Student: The target is a bacterial putative addiction module antidote protein: MPTISHDESMAQVFREDPAYALDLLNSILEDGEPAELLIALRQMTKAFGGVQAVAESSGLNATQLYRTLSADGNPALSTLTAILKTMGLRLAVTPVKAA

The starting nanobody, numbered sequentially, is: QVQLVESGGGLVQAGGSLRLSCAVSGRTLRFWFMGWFRQAPGKEREFVATISWRGTYTLYADSVKGRFTISRDTAKNMVFLQMNSLKIEDTALYYCAVTKPVTDRPLDSVEGYDYWGQGTQVTVSS

Modelled complex:
């Protein structure tokens, strides 16, 4: 497990630069690893608040939420949607770039 | 492949200043942290400073706060360390390092960084 101080440091980065958080999230979705997405979402949850609210809307307690957002986690879709909602975001689909 | 080349080291009298530079090549480093570490003879490599991709977040070791300033030029993939009020204790081989932000590894530890330069020597004389 990562240390709490590391996640808090990243949370400060995201709080000080929310555009960075959004750009990073989209970059991971485009060509990143699944583990990177989970770690980023955990840190953004810490940054933008609502760990308790996200846990409740996901059917988890805070400890379970933290574990499911580990590199080895497998969060439910409801967890992902809840996290994005705290950031003012929602899932959307766009066509892949094709010739 | 990421390649890091430090420069700007040298010999300086105590109380003086030096500016270190690090150029990073080999790939795009969007979102990456860039930092400085140092290693004095007979000691372990220790954290000096790190800076976020846009420069909005910085972190310094307590021993250098107020004397050293980290900055970066994101467009040129460069990071700098302005070292003022140098002390004999600052004598060390200074390393540039870079890492992705989405890791379980701390930003202020050697284990947190993926790629390293060869180092540039800073020697502070009395």
């Amino acid at each position: 497990m990562p240390t709490i101080s590391h996640d808090e440091s990243m949370a400060q980065v995201f709080r000080e630069d929310p555009a960075y958080a959004l750009d990073l999230l989209n970059s991971i979705l485009e060509d990143g690893e699944p583990a990177e997405l989970l770690i980023a979402l955990r840190q953004m949850t810490k940054a933008f608040g609502g760990v308790q609210a996200v846990a409740e809307s996901s059917g988890l307690n805070a400890t379970q939420l933290y574990r499911t957002l580990s590199a080895d986690g497998n969060p439910a879709l409801s967890t992902l949607t809840a996290i994005l909602k705290t950031m003012g975001l929602r899932l959307a689909v766009t066509p892949v770039k094709a010739a | 492949q990421v390649q890091l080349v430090e420069s700007g080291g040298g010999l300086v009298q105590a109380g003086g200043s030096l500016r270190l530079s690090c150029a990073v090549s080999g790939r795009t480093l969007r979102f990456w942290f860039m930092g400085w570490f140092r290693q004095a003879p007979g000691k372990e490599r220790e954290f000096v400073a790190t800076i976020s991709w846009r420069g909005t977040y910085t972190l310094y070791a307590d021993s250098v706060k107020g004397r050293f300033t980290i900055s970066r030029d994101t467009a040129k993939n460069m990071v700098f360390l302005q070292m003022n009020s140098l002390k004999i204790e600052d004598t060390a081989l200074y390393y540039c390092a870079v890492t992705k932000p989405v890791t379980d590894r701390p930003l202020d530890s050697v284990e947190g960084y993926d790629y390293w330069g060869q180092g540039t020597q800073v020697t502070v004389s009395s």

Tutor: All the structures and binding outcomes we discuss are computed predictions, not measurements.

Student: Binder Leu29, in CDR1, has no steady target contact. Would Leu29Ile be a gain or a loss for binding?

Tutor: Neither is predicted. Ile29 finds no steady partner either, which probably explains the indifference.

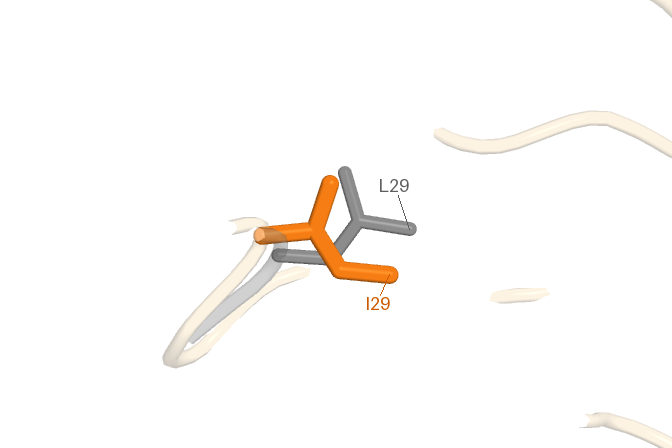
Leu29Ile has no target residue near enough to draw; close-ups show old side chains gray, new ones orange and target residues blue. Here and below, any dashes link polar atoms that lie close in one sampled model; the text follows the consensus of the predictions, so the two can differ.

Student: Val102, in CDR3, rests against target Leu24, Glu36 and Ala40. Does Val102Pro raise, lower or preserve binding?

Tutor: It raises predicted binding and becomes the running best. Proline trades target Leu24 for Ile28 and Ile39, and binder Thr103 gains a backbone hydrogen bond to target Gln43, though binder Lys100 loses its salt bridge. The ring may steady the loop against this largely nonpolar patch.

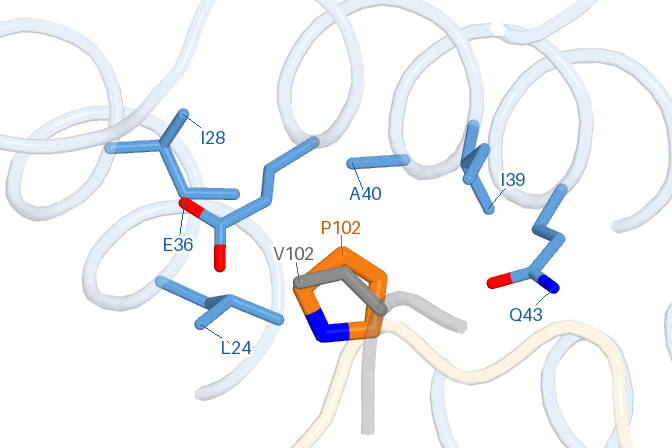
Val102Pro beside target Leu24, Ile28, Glu36, Ile39 and Ala40.

Student: Arg54, in CDR2, forms salt bridges with target Asp17 and Asp23. Thr103 bonds to target Gln43, and Asp108 to the backbone of target Ile4. Would Arg54Ile/Thr103Ser/Asp108Ser lose grip?

Tutor: Yes, its predicted grip loosens greatly, with no reliable pose. Removing a positive charge beside two aspartates may hurt, but the swaps cannot be separated.

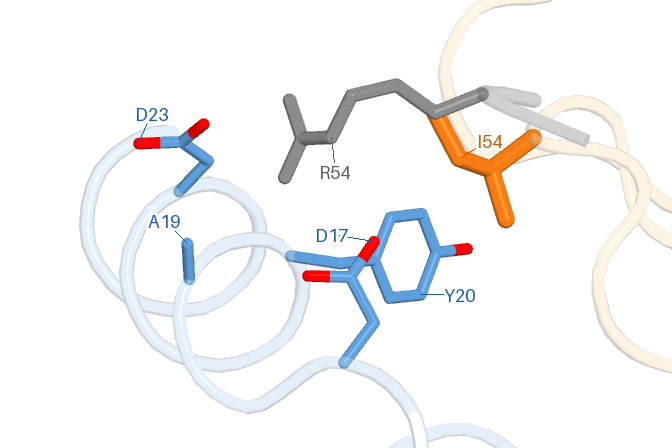
Arg54Ile near target Asp17, Tyr20 and Asp23.

Student: Phe33 contacts target Met10 and Val13, Pro101 contacts target Met10 and Leu24, and Arg54 has those salt bridges. How would Phe33Pro/Arg54Asp/Pro101Gly change engagement?

Tutor: Modelled engagement weakens sharply, leaving the placement uncertain. Plausibly, hydrophobic contact is lost while the new aspartate repels the target's own.

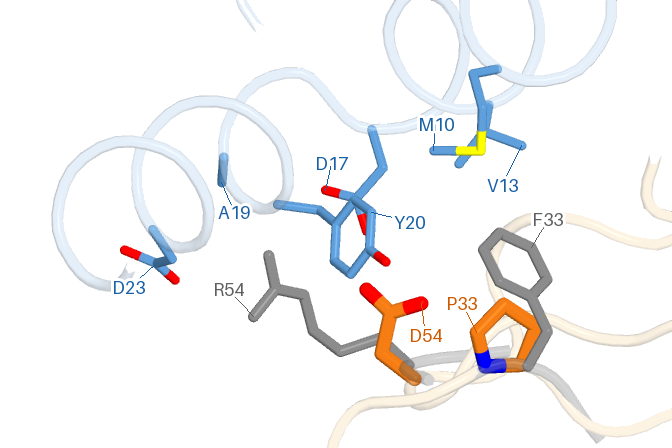
Arg54Asp and Phe33Pro laid onto the earlier pose, near target Met10, Val13, Asp17 and Asp23.

Student: Phe31 lies against target Tyr20, Asp23, Leu24 and Ser27. Tyr57 meets target Gln12 and Val13, and Asp104 grazes target His6 and Arg42. Is complex formation favoured by Phe31Asn/Tyr57Trp/Asp104Thr?

Tutor: It is predicted to be about unaffected, so we keep the running best. Asn31 loses target Asp23 and Ser27, and Trp57 lacks tyrosine's hydrogen bond to Gln12. Thr104 adds a backbone bond to His6 and contact with Ile39. Gains and losses may cancel.

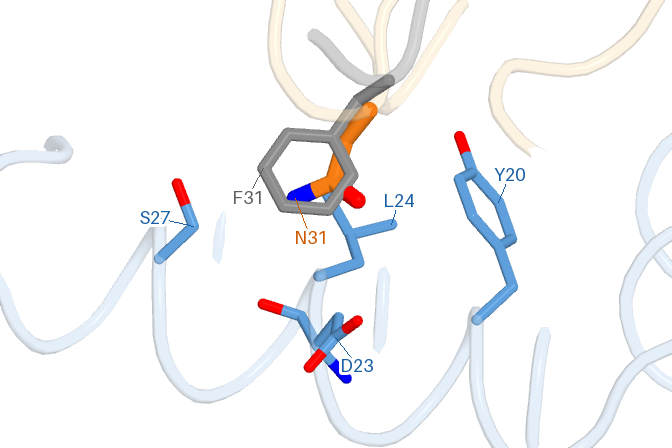
Phe31Asn beside target Tyr20, Asp23, Leu24 and Ser27.

Student: Phe33 sits on target Met10 and Val13, Asp104 skims His6 and Arg42, and Asp108 bonds to Ile4. Does Phe33Tyr/Asp104Tyr/Asp108Asn hold the target more firmly than the running best?

Tutor: No, far less firmly in the prediction, with no trustworthy pose. Added bulk or lost negative charges could be responsible.

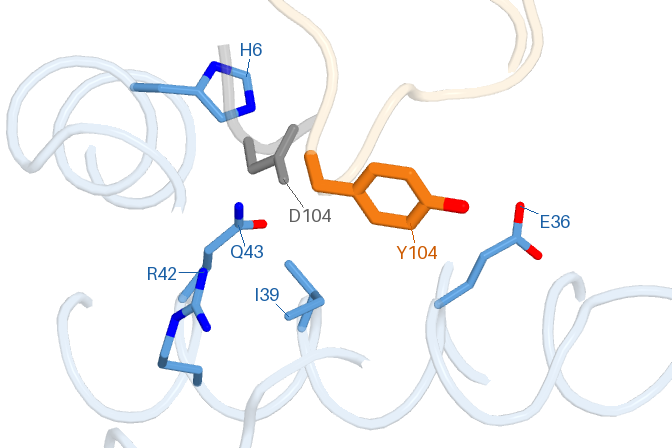
Asp104Tyr near target His6, Ile39 and Arg42.

Student: Would Phe31Asn alone, replacing the ring against target Tyr20, Asp23, Leu24 and Ser27, be a gain or a loss?

Tutor: A predicted loss. The backbone hydrogen bond to Tyr20 survives, but contact with Asp23 and Ser27 goes, and binder Trp53 leaves Tyr20. Despite new contacts elsewhere, asparagine seems too small to cover this helix face.

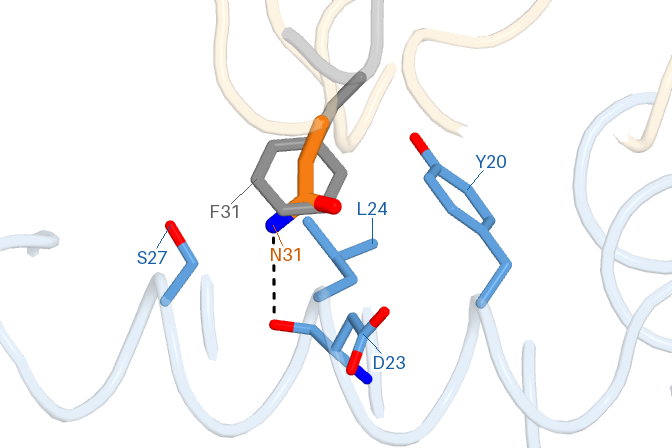
Phe31Asn alone against target Tyr20, Asp23, Leu24 and Ser27.

Student: Thr56 touches target Asp17, Pro102 the patch around target Ile39, and Leu107 target Ser9. Does Thr56His/Pro102Leu/Leu107Thr raise, lower or preserve binding?

Tutor: It lowers predicted binding steeply, and no dependable pose emerges. Leucine might crowd that patch, but the other swaps are suspects too.

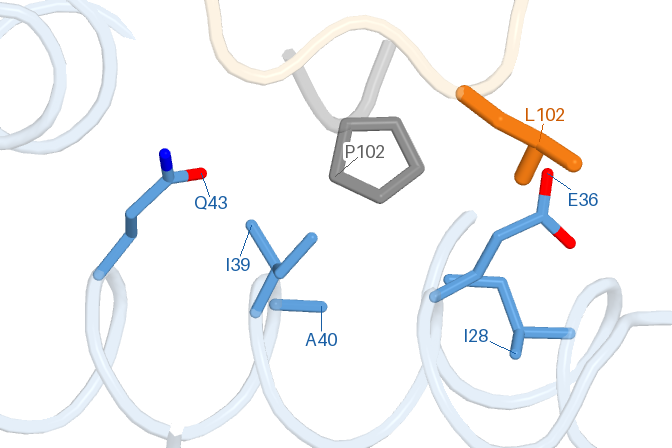
Pro102Leu laid onto the earlier pose, near target Ile28, Glu36, Ile39 and Ala40.

Student: Would Phe31Thr, changing the ring that spans target Tyr20 to Ser27, lose grip?

Tutor: Yes, the modelled grip loosens. Threonine keeps the backbone bond and touches target Tyr20, Asp23 and Leu24, but misses Ser27. Binder Trp53 again leaves Tyr20, suggesting that Phe31 helps seat its neighbour.

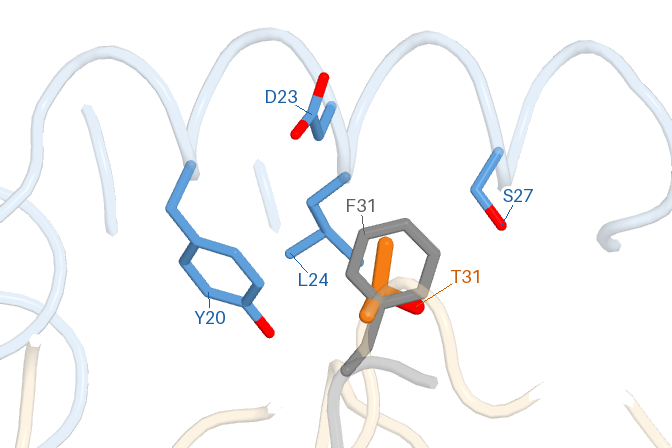
Phe31Thr beside target Tyr20, Asp23, Leu24 and Ser27.

Student: Trp53 leans on target Tyr20, Arg54 pairs with Asp17 and Asp23, and Pro102 covers the Ile39 patch. How would Trp53Tyr/Arg54Ile/Pro102Asn change engagement?

Tutor: Predicted engagement weakens greatly, without a credible pose. Every mutant lacking Arg54 has fared this way, although always with other swaps aboard.

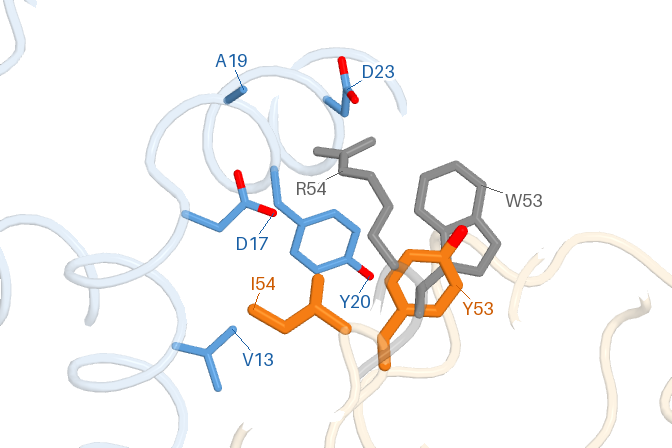
Arg54Ile and Trp53Tyr near target Asp17, Tyr20 and Asp23.

Student: Leu107, in CDR3, contacts target Ser9. Is complex formation favoured or disfavoured by Leu107Val?

Tutor: Disfavoured, according to the prediction. Valine loses Ser9 and only brushes target Met10, so it is probably too short for this helix.

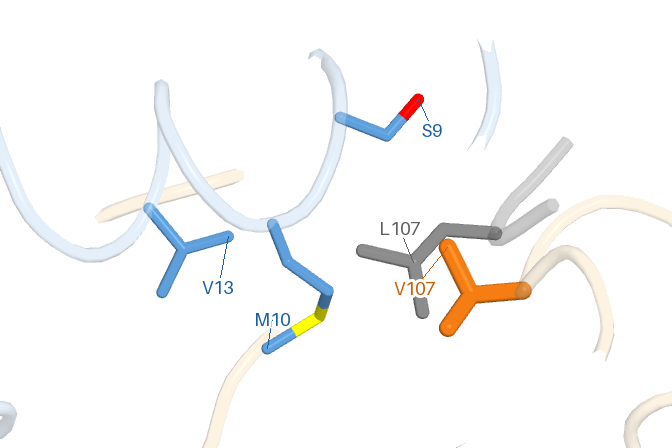
Leu107Val near target Ser9, Met10 and Val13.

Student: Phe33 and Tyr57 share target Val13, also touching Met10 and Gln12 respectively, and Pro102 sits by target Glu36. Does Phe33Leu/Tyr57Leu/Pro102Asp bind more firmly?

Tutor: No, much less firmly as modelled, and its position is unresolved. Two aromatic rings disappear and a negative charge arrives near Glu36. Either could hurt.

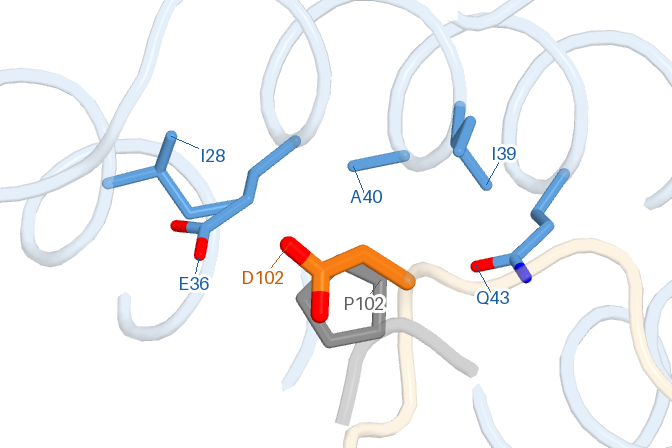
Pro102Asp near target Ile28, Glu36, Ile39 and Ala40.

Student: Tyr57, in CDR2, touches target Val13 and hydrogen-bonds to Gln12. Would Tyr57Trp alone be a gain or a loss?

Tutor: A predicted gain, and it joins Pro102 in the running best. Tryptophan keeps those interactions here and also reaches target Ser9, so its larger ring probably covers more helix. That may have offset Phe31Asn in the earlier triple mutant.

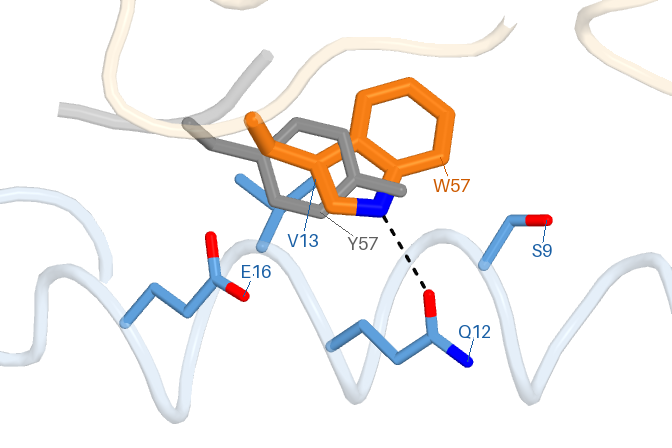
Tyr57Trp beside target Ser9, Gln12 and Val13.

Student: Phe31 still covers target Tyr20, Asp23, Leu24 and Ser27. Does Phe31Ile raise, lower or preserve binding?

Tutor: It lowers computed binding greatly. Isoleucine retains only Tyr20 and Leu24, and binder Thr103 and Asp104 lose backbone bonds to the target. Hydrophobicity alone seems insufficient: all three replacements lack the flat ring's reach.

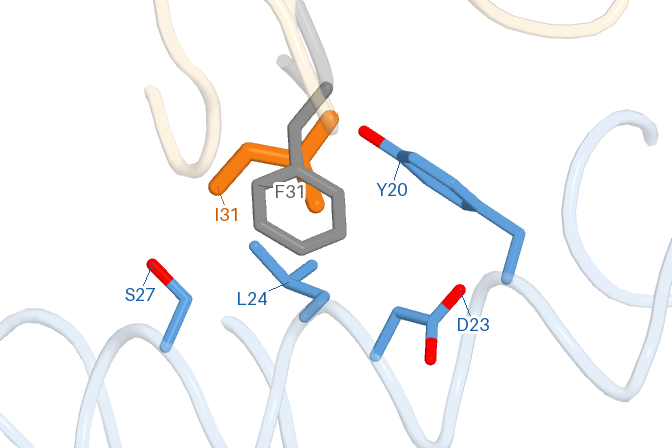
Phe31Ile beside target Tyr20, Asp23, Leu24 and Ser27.

Student: Thr56 now just grazes target Glu16 and Asp17. Would Thr56Met lose grip?

Tutor: No, the predicted grip stays about the same, so threonine remains. Methionine touches both more fully, but a nonpolar chain may gain little against acidic residues.

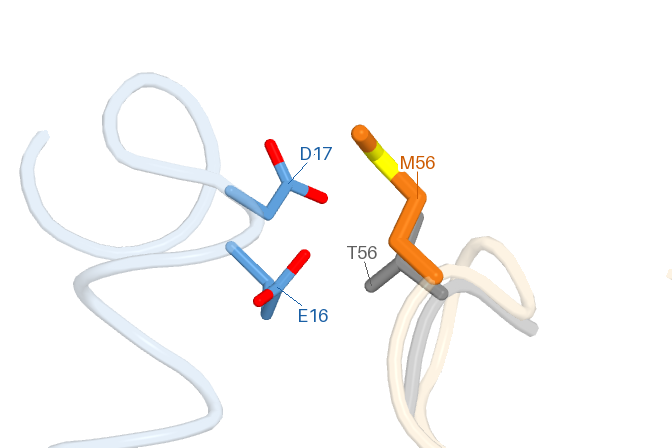
Thr56Met beside target Glu16 and Asp17.

Student: In CDR3, Thr99 has no steady target contact, Pro102 meets target Ile28, Glu36, Ile39 and Ala40, and Arg105 skims target His6. How would Thr99Arg/Pro102Val/Arg105Glu change engagement?

Tutor: It strengthens predicted engagement and becomes the running best. Arg99 brushes target His6, Glu105 makes a backbone bond to it, and binder Leu107 now contacts His6 and Met10. Val102 regains target Leu24 in place of Ile28, while binder Thr103 and Asp104 lose their bonds to Gln43 and His6. The loop may settle better around His6, but no single swap earns the credit.

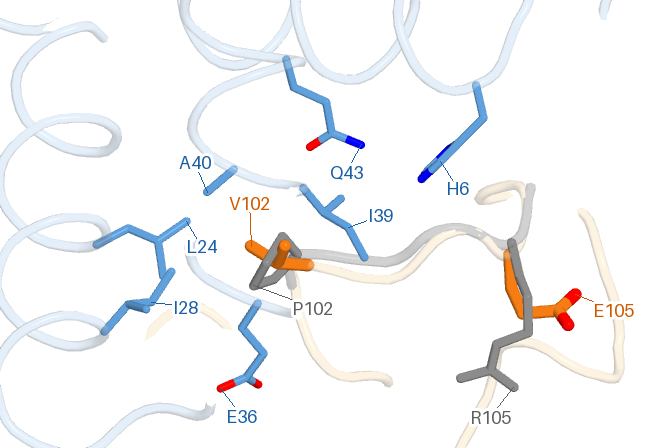
Pro102Val and Arg105Glu near target His6, Leu24, Ile39 and Ala40.

Student: Which design is best overall?

Tutor: This one, carrying Tyr57Trp/Thr99Arg/Arg105Glu, with valine restored at 102. It has a confident modelled interface and far better predicted binding than the start: QVQLVESGGGLVQAGGSLRLSCAVSGRTLRFWFMGWFRQAPGKEREFVATISWRGTWTLYADSVKGRFTISRDTAKNMVFLQMNSLKIEDTALYYCAVRKPVTDEPLDSVEGYDYWGQGTQVTVSS

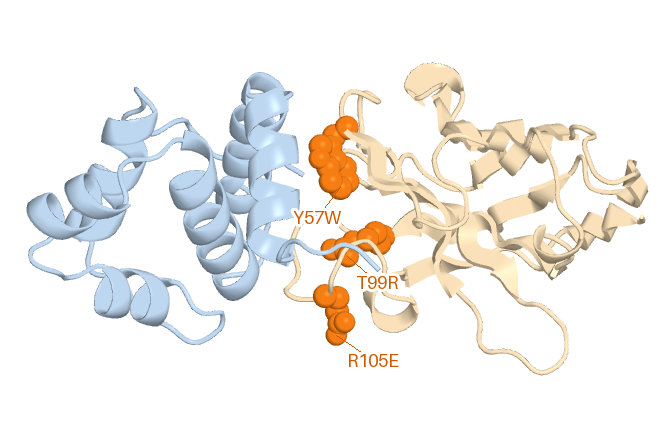
The final complex, with the target pale blue, the binder pale orange and side chains that differ from the start as orange spheres.

Student: What does this target want from a binder?

Tutor: The predictions favour broad aromatic rings against its helices: Phe31 across target Tyr20 to Ser27, and Trp57 over target Ser9, Gln12 and Val13. Binder position 107 prefers leucine's reach, and 102 suits compact, nonpolar valine or proline against the Ile39 patch.

Binder Phe33 on target Met10 and Val13, Trp53 on Tyr20, Pro101 on Leu24, and the salt bridges from Arg54 to Asp17 and Asp104 to Arg42 also look worth keeping, though none was changed alone. So do the CDR3 backbone bonds to target His6.

The predictions argue against shrinking binder positions 31 or 107 and, less certainly, against removing the positive charge at 54 or putting bulky or polar side chains at 102.